Mutating a minibinder against a DUF1059 domain protein

The target is a DUF1059 domain-containing protein from Chloroflexota, and the sequence here may be just one domain of it. All structures and binding outcomes below are predictions, with no laboratory measurements behind them.

Target sequence: MVRFVRCNALLSLALDASGKGCRYVAKGDSDDDVLKDMSSHLESVHGVDPSGQKETILASTKTHGS

Starting design, an 89-residue minibinder: MRKMKKILKIIIKLLKILVKITSGKKKKEIEEALNTLEEKEKNGLYKAAKTDAKFVKKALEKMIEKEFSGEEKVIAKAIIKAIEEFEAQ

The predicted pose of the binder on its target:
């Protein structure tokens, strides 16, 4: 079972390092893996403190194909 | 909490107006921001909505400079002001 969340479901209109709309997708076999992946991305790419994003990340995480 | 909910609803209402008066790629981008913020409002995720709105403000500032005209600028500036108030909560 693959769980995922898109960065653009969390941060509207945020840009990636190249100046393009961010299309990053965190994937994993568990919600904890997805949370760790997206938390790292939000911090390193967008300068967002991931501690305040846990709830929205989990709420926005979906199962592949649904 | 009451003030944050009220301000976020104002931001959403103004975004809906902006969607109505924009077209093309601009409209799609504003629709995405509207949908994301509206979902957070429905779920009571005001801290996350505050962070999201910060990025919306940055994008609107750029669009005012490069893409928006007359009425679009007026509405976008109103949204930015409402976001700044939201950030202060």
């Amino acid at each position: 079972m693959v769980r995922f969340v898109r960065c653009n479901a969390l941060l509207s209109l945020a840009l990636d390092a190249s100046g393009k709309g961010c299309r990053y997708v965190a994937k994993g076999d568990s919600d904890d893996d997805v949370l760790k992946d997206m938390s790292s991305h939000l911090e390193s790419v967008h300068g967002v403190d991931p501690s305040g994003q846990k709830e929205t990340i989990l709420a926005s995480t979906k199962t592949h194909g649904s | 909490m009451r003030k944050m909910k009220k301000i976020l609803k104002i931001i959403i209402k103004l975004l809906k107006i902006l969607v109505k008066i924009t077209s093309g790629k601009k409209k799609k981008e504003i629709e995405e921001a509207l949908n994301t913020l509206e979902e957070k409002e429905k779920n009571g995720l005001y801290k996350a909505a505050k962070t999201d709105a910060k990025f919306v403000k940055k994008a609107l500032e750029k669009m005012i400079e490069k893409e928006f005209s007359g009425e679009e600028k007026v509405i976008a500036k109103a949204i930015i002001k409402a976001i700044e108030e939201f950030e202060a909560q």

The binder meets the target with its second and third helices and the loop between them. On helix 2, E29 rests against target L13, T36 lies on target A9, and K40 hydrogen-bonds to the backbone of target L10. From the loop, L45 leans on E55 and T56 in a target helix.

Along helix 3, K47 meets target G52 and A48 sits against target T56. Binder T51 touches target V48 and hydrogen-bonds to target Q53, while binder D52 hydrogen-bonds to the backbone and side chain of S12 in a target loop. Further along, binder F55 nestles among target L11, A14, H46 and V48, and binder A59 contacts target L13. Each round mutates the best design so far, called the incumbent.

1. A59G, in helix 3, leaves predicted binding essentially unchanged. Without the alanine methyl, this position only grazes target L13. Binder E29 also loses its packing with target L13, and binder L45 with target T56, while binder K62 gains contact with target L15. The gain may offset the losses, and the starting design remains the incumbent.

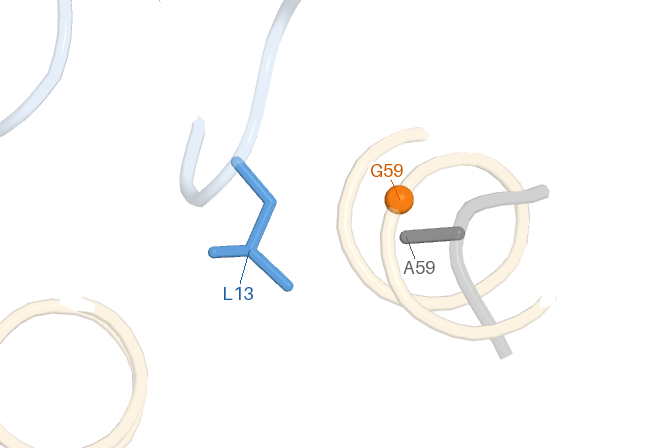
A59G is shown with the old side chain in gray, the new residue in orange and target L13 in blue. These views use one predicted model apiece and draw its polar contacts as dashes; the discussion ignores those that don't recur across predictions.

2. V56I, also in helix 3, is computed to be favorable. Valine only just reaches target S12, whereas isoleucine settles against it. The extra carbon probably fills a small gap beside the target loop while keeping a similar branched shape. I56 is carried forward.

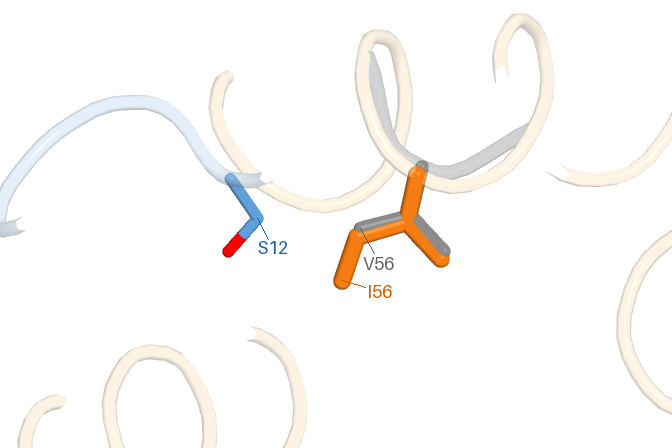
A close-up of V56I with target S12.

3. With K47I, the design is expected to be a stronger binder. The incumbent's lysine makes only glancing contact with target G52, and isoleucine fits against it more closely. Glycine leaves its backbone exposed, a surface that may suit a compact residue better than a long, flexible, charged one. I47 joins the incumbent.

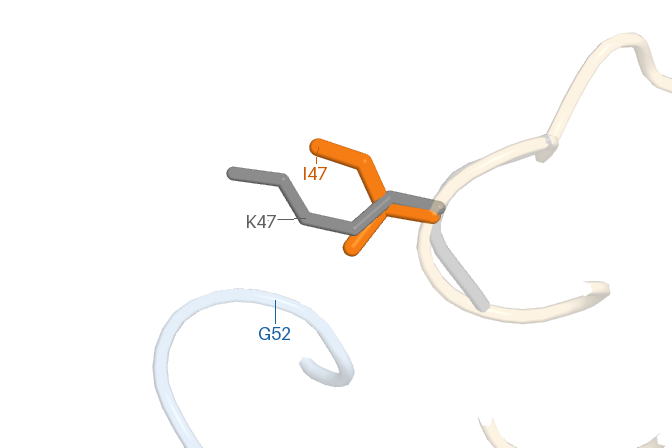
K47I next to target G52.

4. F55W, in helix 3, ranks far worse. Tryptophan touches target L11, A14, H46 and V48 just as phenylalanine does, while binder K40 moves its backbone hydrogen bond from target L10 to A9. The larger ring may fit this mostly nonpolar patch awkwardly, but the contacts do not explain so large a drop. F55 stays.

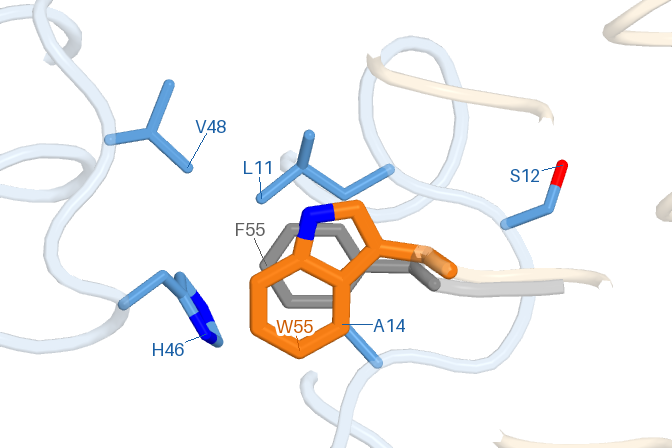
F55W among target L11, S12, A14, H46 and V48.

5. L45P and D52T together have a strongly negative predicted effect, and the binder can no longer be placed reliably on the target. Proline restricts the loop where leucine lay against target E55 and T56. Threonine lacks the carboxylate with which aspartate bonded to target S12. Either change could be responsible, and neither is kept.

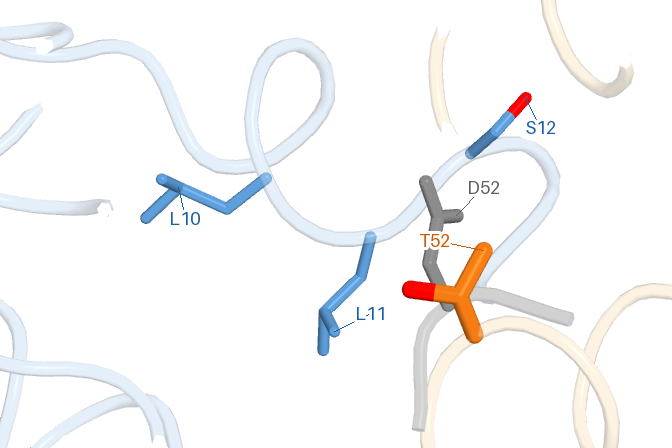
The D52T mutation with target L10, L11 and S12.

6. After A48G, predicted binding is greatly reduced. The mutation removes the helix 3 methyl group that rested on target T56, and no dependable bound arrangement emerges. Lost packing or glycine's extra flexibility might matter in this particular sequence, though there are no new contacts to check that against. The incumbent is unchanged.

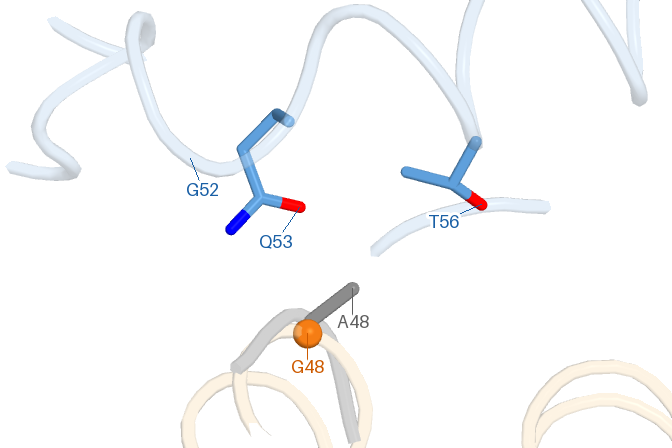
A48G laid onto the earlier design's pose, with target G52, Q53 and T56.

7. E84D ranks about the same as the incumbent. This position lies in helix 4, and neither glutamate nor aspartate keeps up any contact with the target. Shortening a side chain away from the interface while preserving its charge plausibly changes little. The mutation is not adopted.

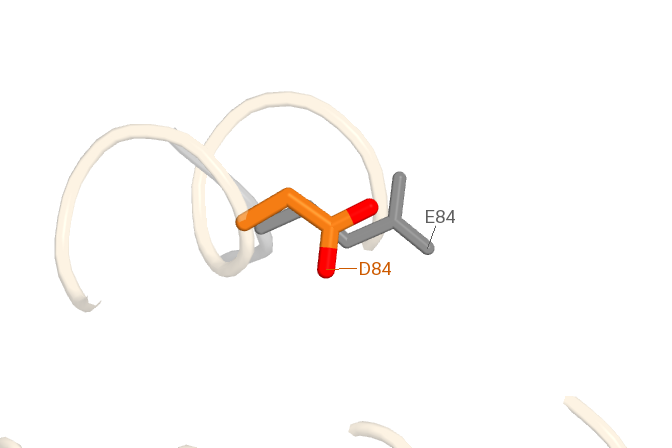
E84D, with no target residue close enough to be drawn.

8. K40D, in helix 2, is computed to be highly unfavorable. Lysine hydrogen-bonded to the backbone of target L10, and with aspartate the binder's placement becomes uncertain. Lysine's long arm can donate a hydrogen bond to a carbonyl oxygen, which a short, negatively charged side chain cannot. That likely accounts for the loss, and K40 is retained.

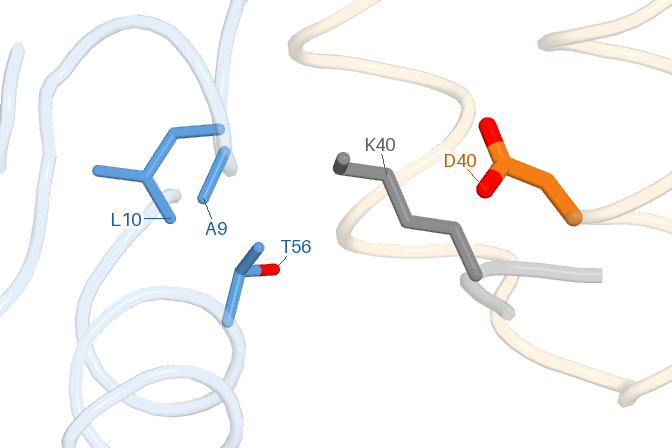
K40D alongside target A9, L10 and T56.

9. The pair L45E and I47Y is expected to give a much weaker binder. In the binder loop, glutamate keeps contact with target T56 and adds a hydrogen bond to it, but gives up leucine's packing against target E55. Tyrosine lies on target G52 as isoleucine did. An acid so near target E55 may be repelled, although the bulky tyrosine could also contribute. Both are dropped.

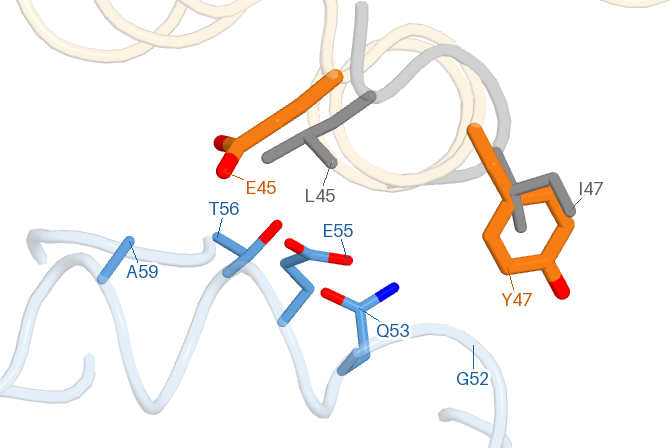
L45E and I47Y with target G52, Q53, E55, T56 and A59.

10. A48Q sharply reduces predicted binding. Alanine sat directly against target T56, while the glutamine variant has no well-defined position on the target. A longer, polar side chain probably finds too little room where helix 3 comes this close. The incumbent stands.

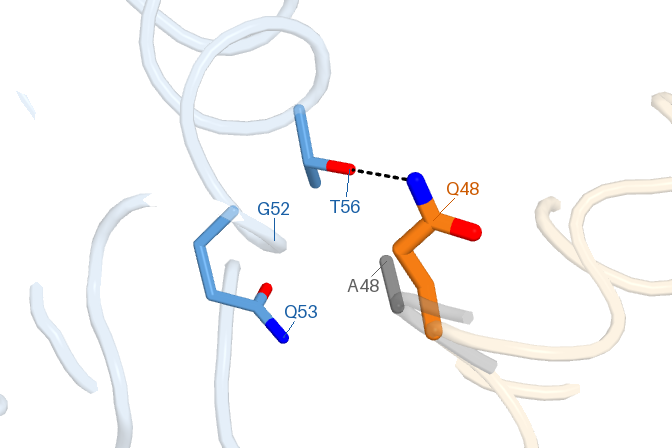
A48Q near target G52, Q53 and T56.

11. For F55R, the predicted effect is large and negative, and the modelled complex is too uncertain to read contacts from. Phenylalanine's ring lay among target L11, A14, H46 and V48. Arginine would bring a charge into that largely hydrophobic patch, presumably shedding water with little in return. The binder keeps F55.

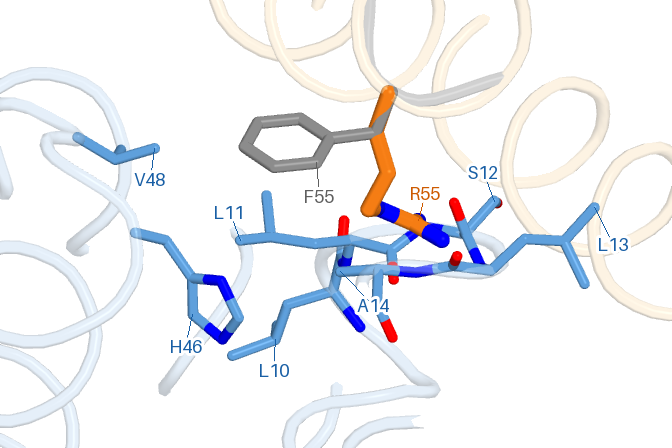
F55R laid onto the earlier design's pose, with target residues including L11, A14, H46 and V48.

12. A48L ranks far below the incumbent. As with glutamine, replacing the alanine that touches target T56 leaves no trustworthy binding geometry. Leucine is nonpolar and forms helices readily, so the shared problem appears to be size. It is not carried forward.

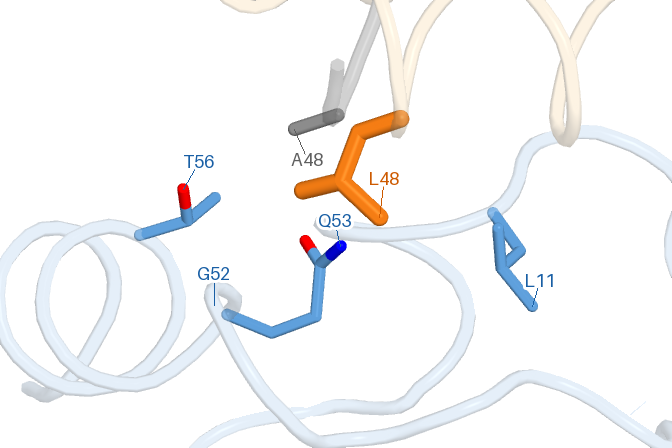
A48L with target L11, G52, Q53 and T56.

13. Combining A48G and A59G improves predicted binding. Binder G48 now only brushes target Q53 and T56, and binder G59 only brushes target L13, which also loses its packing with binder E29 and A33. Meanwhile, binder K40 shifts its backbone hydrogen bond from target L10 to A9 and lies against target L10 and T56. Separately, A48G was very unfavorable and A59G was neutral on the starting design. Trimming both may let the helices settle at a different angle, though the contacts leave the reversal largely unexplained. Both glycines enter the incumbent.

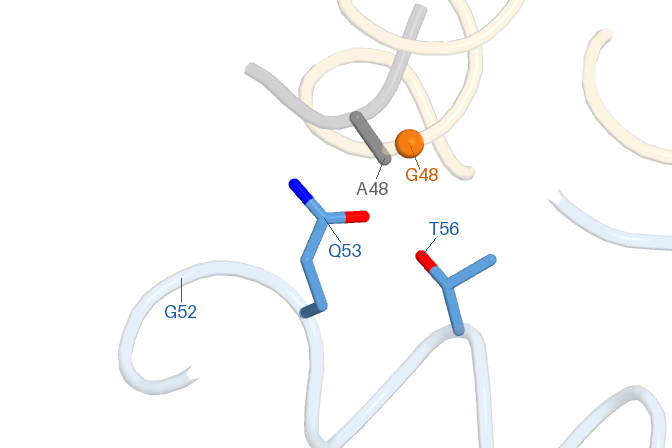
The A48G mutation with target G52, Q53 and T56.

14. E29D, in helix 2, is computed to be neutral. In this incumbent the glutamate only skims target L13, and the shorter aspartate does the same. There seems to be little interaction here to lose, and E29 remains.

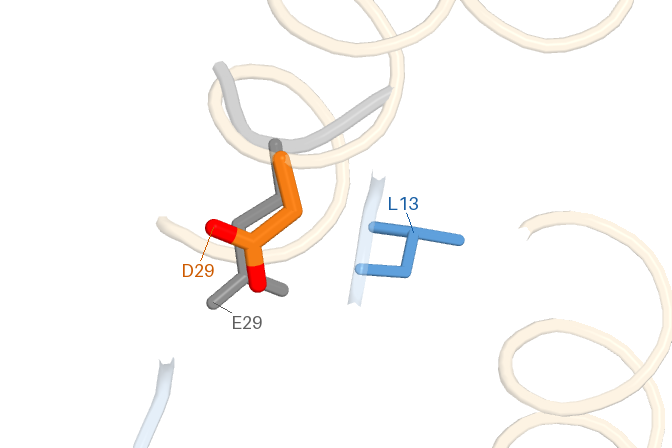
E29D beside target L13.

15. With D52Y, the design is expected to be a far weaker binder. Aspartate hydrogen-bonded to the backbone and side chain of target S12, whereas the tyrosine variant finds no convincing fit. A compact carboxylate is well suited to accepting bonds from a neighboring amide and hydroxyl, and a large aromatic ring is unlikely to reproduce that geometry. D52 is kept.

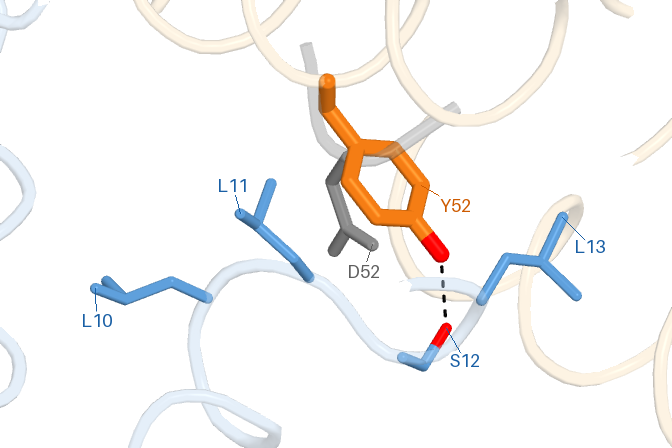
D52Y with target L10, L11, S12 and L13.

16. E29D plus I47S leaves predicted binding about where it was. Binder position 29 stays at the fringe of target L13. By now binder I47 has only faint contact with target G52 and Q53, and serine matches it, suggesting that a hydrophobic side chain is not essential there. The incumbent keeps E29 and I47.

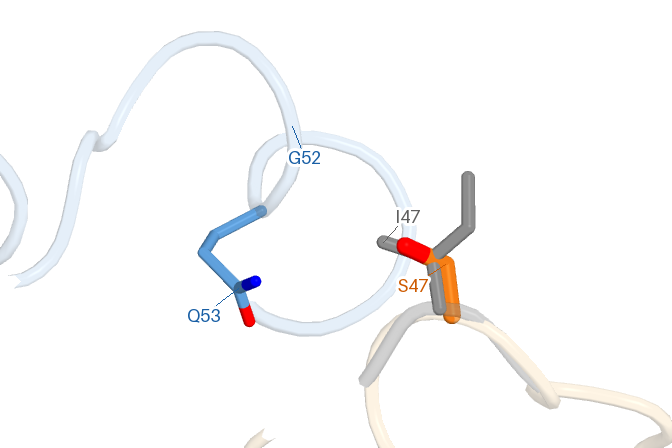
The I47S mutation with target G52 and Q53.

17. T36N, in helix 2, has a positive predicted effect. Asparagine preserves threonine's contact with target A9 and adds hydrogen bonds to the backbone of target N8 and to target S12, although binder K40 loses its packing against target L10. The amide reaches further than threonine's hydroxyl and has separate donor and acceptor groups, which likely lets it bridge these polar sites. N36 is carried forward.

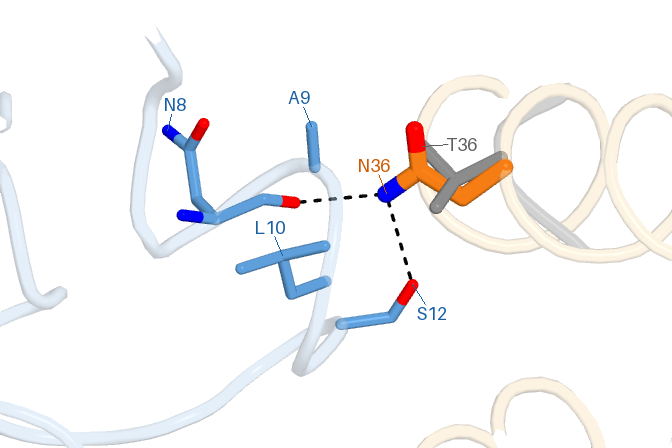
T36N among target N8, A9, L10 and S12.

18. E32D together with A33E ranks much worse. Both sit in helix 2 at the rim of the interface, where E32 lightly touched target N8 and S12, and A33 lightly touched target S12 and L13. The variant cannot be positioned with any certainty. Glutamate may crowd the target loop, or aspartate may weaken the binder helix, but their effects cannot be separated. Neither is adopted.

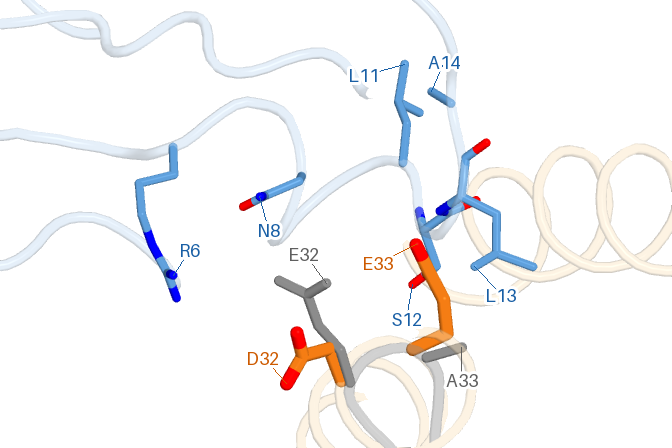
E32D and A33E laid onto the earlier design's pose, with target residues including N8, S12 and L13.

The best design overall is the incumbent from round 17, carrying T36N, K47I, A48G, V56I and A59G. It is expected to be a much stronger binder than the starting design, and its interface is predicted with confidence.

Final sequence: MRKMKKILKIIIKLLKILVKITSGKKKKEIEEALNNLEEKEKNGLYIGAKTDAKFIKKGLEKMIEKEFSGEEKVIAKAIIKAIEEFEAQ

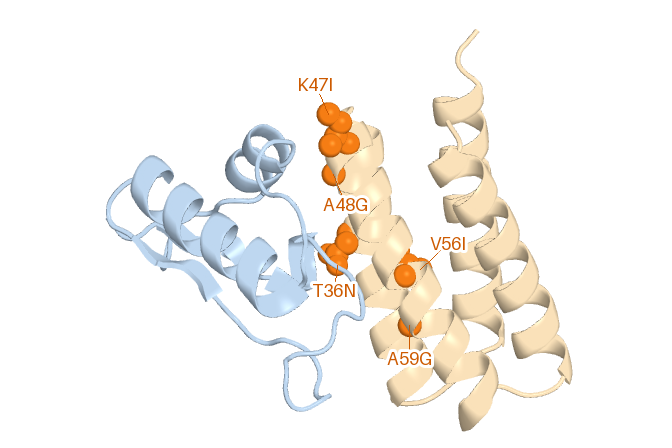
The whole final complex, with the target in pale blue, the binder in pale orange and the side chains that differ from the start as orange spheres.

The predictions favor a binder that meets the target's N8 to S12 stretch with well-placed polar groups. That means an asparagine at binder position 36 bridging target N8 and S12, a lysine at 40 reaching the backbone of target A9, and an aspartate at 52 holding target S12. An isoleucine at binder position 56 adds packing against that same serine.

For nonpolar contact, they favor phenylalanine at binder position 55, set among target L11, A14, H46 and V48. Binder L45 covers target E55, T56 and A59, though it was only ever changed alongside another residue. Binder T51, bonded to target Q53, and binder K62, resting on target L15, complete the interface but were never varied. Binder position 48 should stay small, with glycine favored there only when position 59 is also glycine.

The changes to avoid in the binder, by these predictions, are bulk at 48 or 52, a larger ring or a positive charge at 55, and an acid at 40. The pairs L45P with D52T, L45E with I47Y, and E32D with A33E are also strongly disfavored, while swapping one acid for another at 29 or 84 makes little computed difference.